Client: The target is a bacterial thioredoxin-like fold domain-containing protein: MKHKVIVRIFALPMVACDPGKTWKAAAEMMARRLKDRYGDAVQVEFVEIFAPESFQYPEILALLQNDQAPPFVTLNGKLIQSGGKLSERAIRTVIEELLTCTNGAKSALETVSLS

The starting antibody Fv is: VH: EVKLEESGGGLVQPGGSMKLSCAASGFYSDELKFDWVRQSPEKGLEWVAEIGSKDNGYAIHYAESVKGRFTVSRDDSKSSVYLQMNSLRAEDTGIYYCSGVLFYYWGQGTLVTVSA VL: QVVLTQSPGIMSASPGEKVTITCSASSSVRAIYWFQQKPGTSPKLWIYSTSTLISGVPARFRGSGSGTSYSLTISRMEAEDAATYYCQQKSKGVTTFGGGTKLEIK

Consultant: Every structure and binding effect here is a prediction, and nothing is measured.

Client: Numbering each chain sequentially, what happens with VH L102Q and Y104N in CDR-H3, plus VL I54A in CDR-L2?

Consultant: Predicted affinity is far lower. In the parent sequence, VH L102 rests against target L64 and Q65, while VH Y104 and VL I54 meet target F50. The candidate has no reliable placement on the target. Polar or smaller side chains probably remove hydrophobic packing, though no single substitution can be blamed.

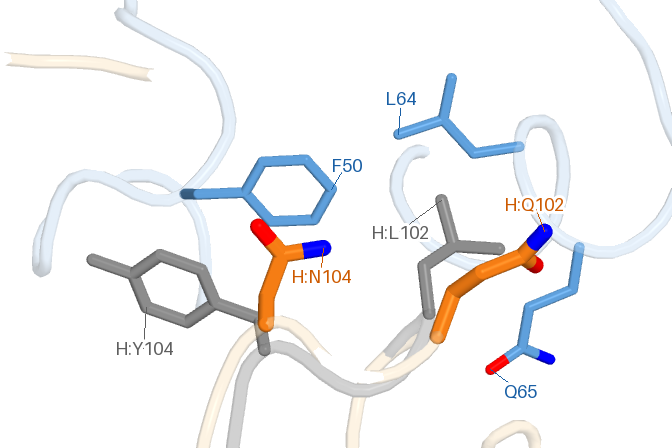
VH L102Q and Y104N appear with old side chains gray, new ones orange, and target F50, L64 and Q65 blue. In every panel, a dashed line is a polar contact in that particular model; the description keeps to bonds found in a majority of the models.

Client: What about VH G26K and L32Q in CDR-H1, with VL I54F?

Consultant: This candidate comes out far behind in the prediction. VH G26 starts without a stable contact, VH L32 touches target L61, and VL I54 touches target F50. A polar glutamine or bulky phenylalanine might fit those greasy spots poorly, but the new arrangement is too uncertain to tell.

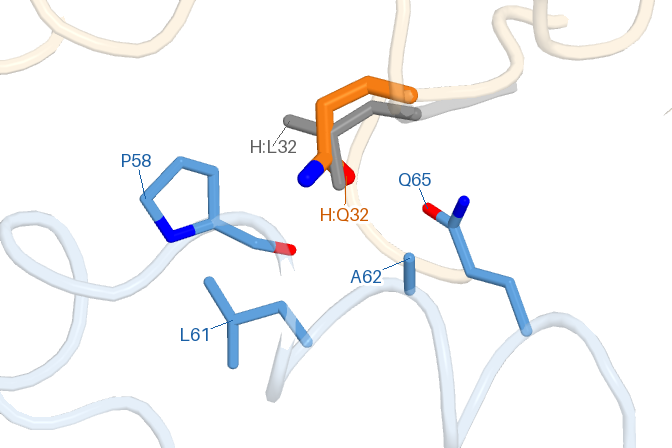
VH L32Q is overlaid on the parent pose near target P58, L61, A62 and Q65.

Client: And VH L32Y and V101R, with VL T52V?

Consultant: Together they are expected to hurt greatly. VH V101 in CDR-H3 normally sits against target F50 and F55, and VH L32 against target L61; VL T52 has no consistent partner. No dependable binding mode emerges. A long, charged arginine among those rings is one plausible cause.

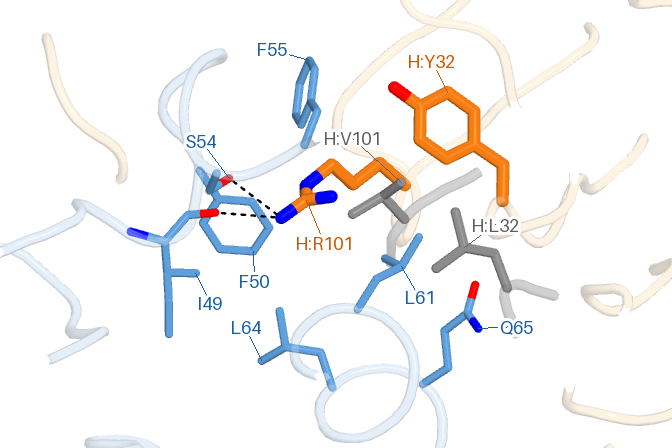
VH V101R and L32Y are shown with target residues including F50, F55 and L61.

Client: How do VH L102M and Y104W fare with VL I54V?

Consultant: Predicted affinity is lower. The original residues cover target F50, L64 and Q65, and their replacements cannot be placed with confidence. All remain hydrophobic, which suggests that shape matters here too.

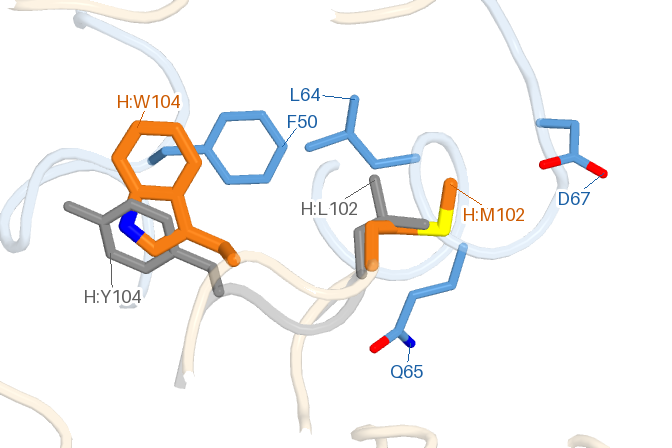
VH L102M and Y104W are drawn with target F50, L64, Q65 and D67.

Client: What about VH E31H in CDR-H1, with VH S53N and N56D in CDR-H2?

Consultant: The candidate comes out ahead in the prediction and becomes the parent sequence. VH E31 only grazes target P58 and Q65, whereas histidine settles against P58. VH N53 gains a faint touch on target Q65, and VH position 56 has no lasting contact either way. A ring against proline may suit better than a carboxylate, but the three substitutions share the credit.

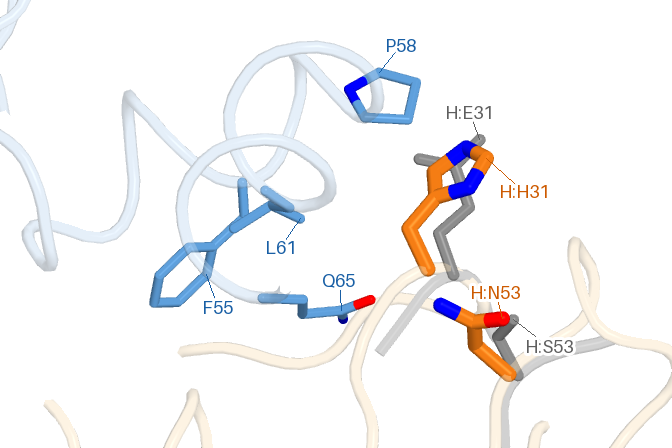
VH E31H and S53N appear near target F55, P58, L61 and Q65, with the old binder overlaid on the new pose.

Client: What does VH V101L do alone?

Consultant: It is expected to hurt. Leucine keeps valine's contacts with target F50 and F55 and also reaches L61 and Q65, while the VH H31 and K33 backbones gain hydrogen bonds to target Q65. However, VH V2 leaves target P52, VL R30 loses its hydrogen bond to target N66, and VL A31 leaves target D67. The extra bulk seems to disturb the fit elsewhere.

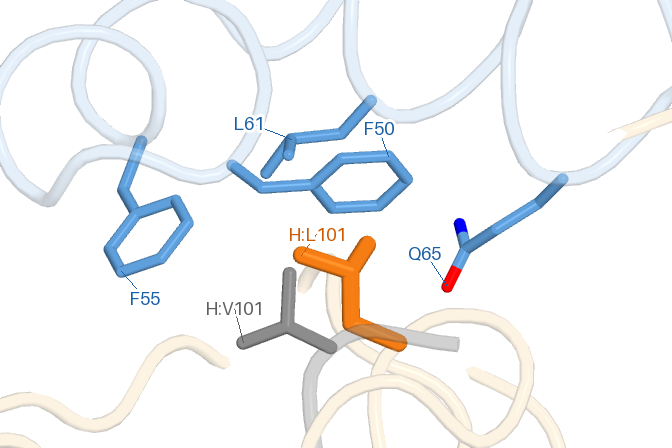
VH V101L is shown among target F50, F55, L61 and Q65.

Client: And VH L32A?

Consultant: Predicted affinity is lower. In the current parent sequence, leucine lies against target F55 and L61; alanine merely brushes target Q65. A methyl group is probably too short to reach that hydrophobic helical surface.

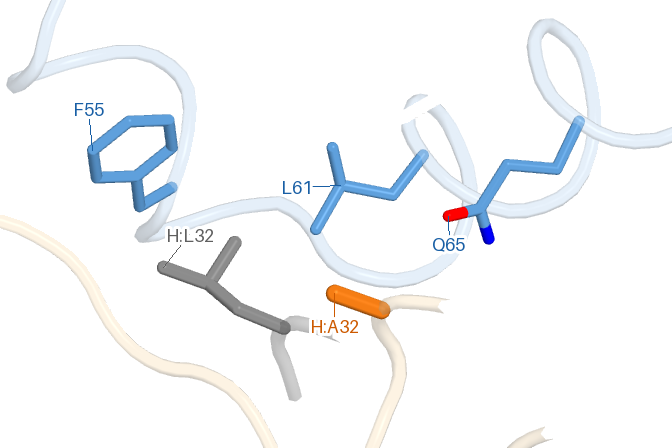
VH L32A is drawn beside target F55, L61 and Q65.

Client: How does VH Y105F in CDR-H3 compare?

Consultant: Predicted affinity is about unchanged, so tyrosine stays. Phenylalanine still meets target F55 but lacks the hydroxyl that bonds to the target F50 backbone. The binder shifts: VH S29 reaches target P58, and VH K33 bonds to target Q65 and N66. Meanwhile VH V2 leaves target P52, VH V101 leaves target F55, and VL R30 loses its bond to target N66. These gains and losses may cancel.

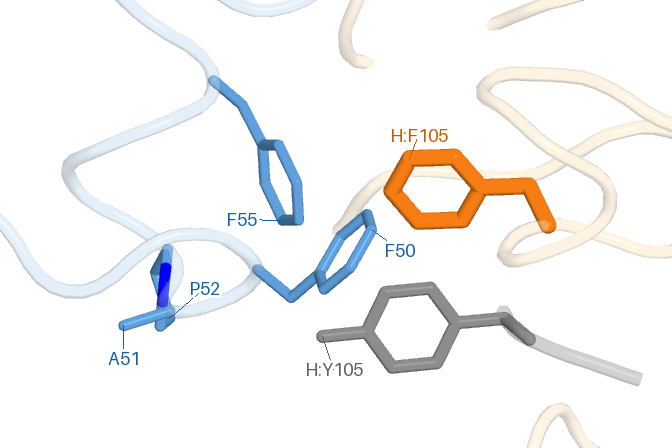
VH Y105F appears with target F50, A51, P52 and F55.

Client: What about VH V101T with VL Y48K and S55D?

Consultant: This candidate falls far behind in the prediction. VL Y48, a framework residue, presses against target F50 and L64 and hydrogen bonds to the target backbone at L64 and Q68. VH V101 meets target F50 and F55, and VL S55 meets target P13. No trustworthy pose remains. Lysine is unlikely to replace both tyrosine's ring and its hydroxyl, though the other substitutions may contribute.

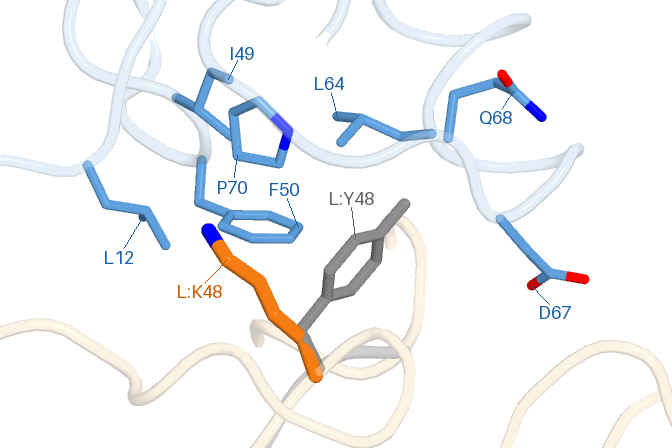
VL Y48K is overlaid on the parent pose among target residues including F50, L64, Q68 and P70.

Client: And VL T52I in CDR-L2?

Consultant: It is expected to help, and it joins the parent sequence. Threonine contacts target P70, while isoleucine rests on neighbouring A69. A larger, wholly nonpolar side chain plausibly suits this alanine and proline stretch of loop better.

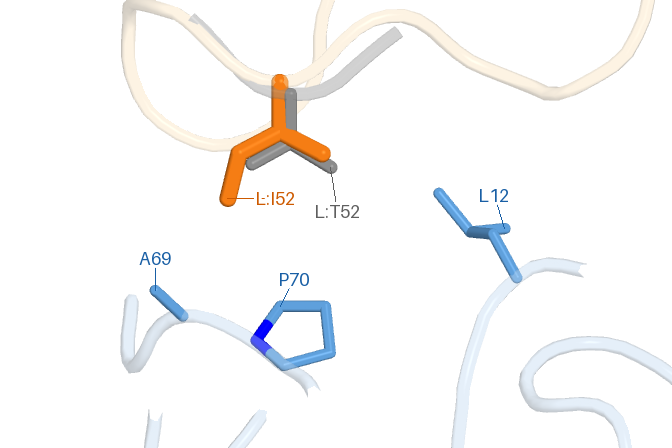
VL T52I is shown near target L12, A69 and P70.

Client: What does VL A31S in CDR-L1 do?

Consultant: It comes out about level in the prediction and is not kept. Both small side chains sit against target D67, and the added hydroxyl brings no evident new interaction.

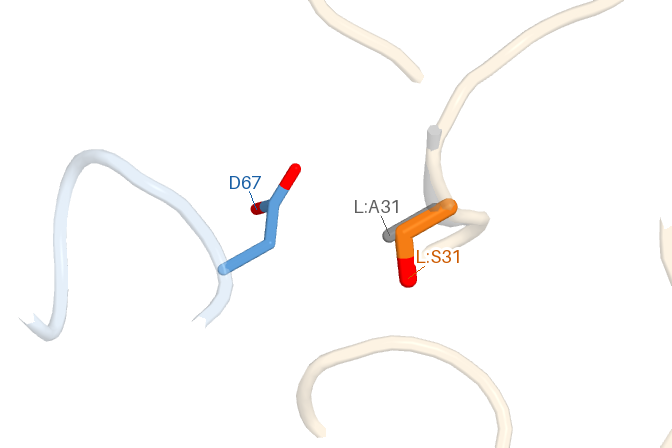
VL A31S is drawn beside target D67.

Client: And VL V94L in CDR-L3?

Consultant: Predicted affinity hardly moves, so valine remains. Neither residue consistently reaches the target, which probably explains the indifference.

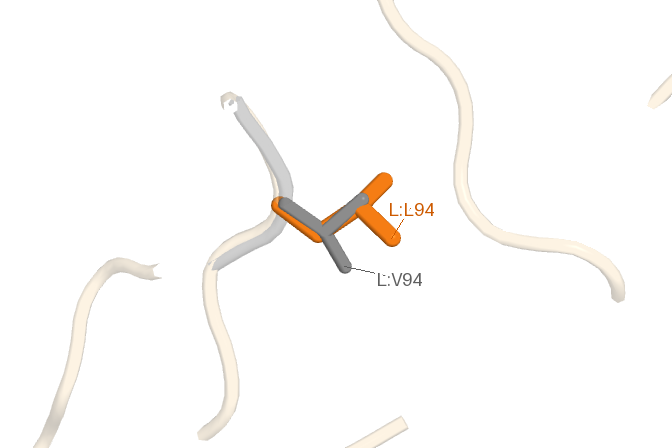
VL V94L is shown with no target residue close enough to draw.

Client: How about VH H31S with VL I52L and S55G?

Consultant: The combination comes out behind in the prediction. VH position 31 trades packing against target P58 for a backbone hydrogen bond to target Q65. VL position 52 moves from target A69 to L12 and P70, and VL G55 only skims target P13 and E48, where serine rests on P13. Despite some new contacts elsewhere, the shifted binder separates VH V2 and F27 from target P52, and VH L32 from target F55. Those losses may outweigh the gains.

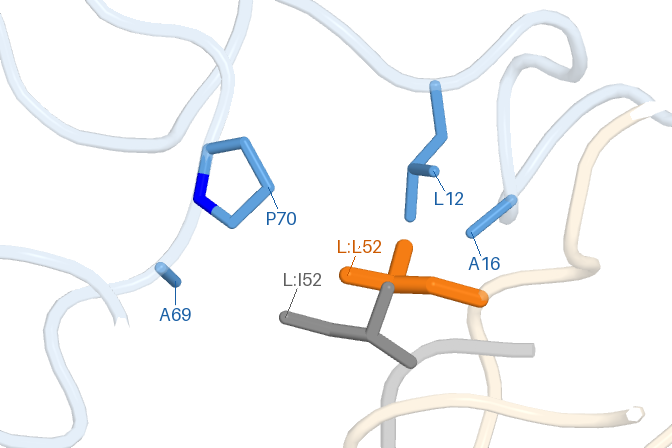
VL I52L appears with target L12, A16, A69 and P70.

Client: What happens with VH G26D and L102F, plus VL S55H?

Consultant: Predicted affinity is much lower. VH position 26 loses its slight touch on target P52. VH F102 retains target L64 and Q65 but loses F50, and VL H55 exchanges target P13 for a hydrogen bond to E48. The binder shifts, bonding VH K33 to target Q65 and N66, while again pulling VH V2 and F27 off target P52 and VH L32 off target F55. New hydrogen bonds apparently fail to repay the lost packing.

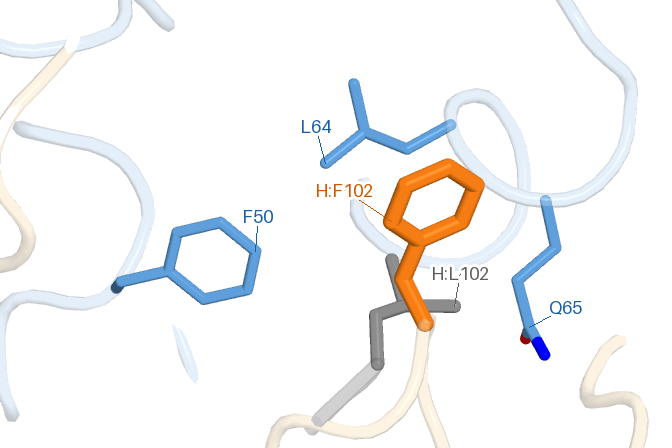
VH L102F is drawn with target F50, L64 and Q65.

Client: And VL R30Y in CDR-L1?

Consultant: That substitution is expected to hurt badly. Arginine lies against target N66, hydrogen bonds to it, and forms a salt bridge with target D67; tyrosine scarcely reaches D67. VL A31 also leaves that aspartate, VL S49 loses its bond to the aspartate's backbone, and VH L102 leaves target F50. Since the VH Y105F candidate loses the N66 bond without a net predicted cost, the charge pairing is likely the more important anchor.

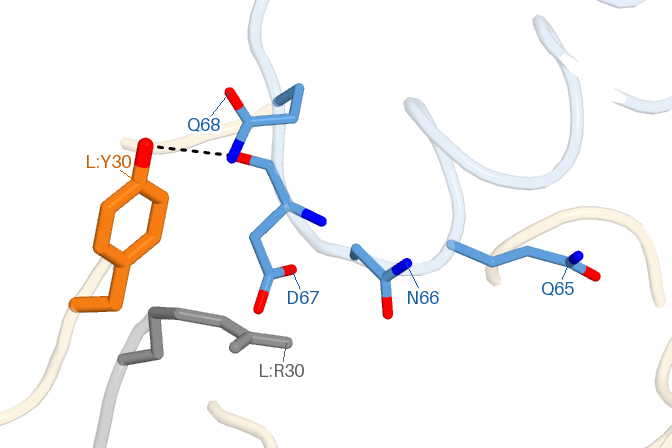
VL R30Y is shown beside target Q65, N66, D67 and Q68.

Client: Which sequence is best overall?

Consultant: The one carrying VH E31H, S53N and N56D with VL T52I. Its predicted affinity is far higher than that of the starting Fv, with moderate confidence in the modelled interface.

Its sequence is: VH: EVKLEESGGGLVQPGGSMKLSCAASGFYSDHLKFDWVRQSPEKGLEWVAEIGNKDDGYAIHYAESVKGRFTVSRDDSKSSVYLQMNSLRAEDTGIYYCSGVLFYYWGQGTLVTVSA VL: QVVLTQSPGIMSASPGEKVTITCSASSSVRAIYWFQQKPGTSPKLWIYSTSILISGVPARFRGSGSGTSYSLTISRMEAEDAATYYCQQKSKGVTTFGGGTKLEIK

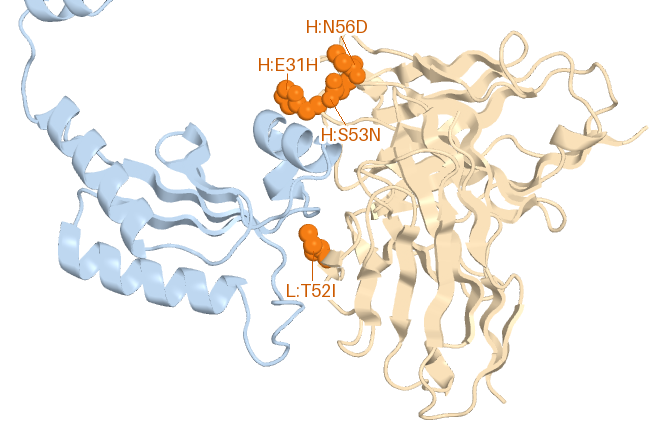
The whole final complex shows the target in pale blue, the binder in pale orange, and side chains that differ from the start as orange spheres.

Client: What does this target want from a binder?

Consultant: The predictions favor closely fitted hydrophobic packing around target F50, F55 and L64. It comes from aliphatic VH L32, V101 and L102 and VL I54, together with aromatic VH F27, Y104 and Y105 and VL Y48. Phenylalanine serves about equally at VH 105, while VL Y48 also supplies hydrogen bonds to the target backbone.

Around that core, they favor arginine at VL 30 facing target D67, and isoleucine at VL 52 beside target A69. Histidine at VH 31 against target P58 also looks useful, although it is never tested alone.

They disfavor shrinking VH L32, enlarging VH V101, or replacing VL R30 with tyrosine. Candidates that put polar or charged residues into the core also fare poorly, though always alongside other substitutions. Extra contacts do not raise predicted affinity here when existing packing is lost to make them.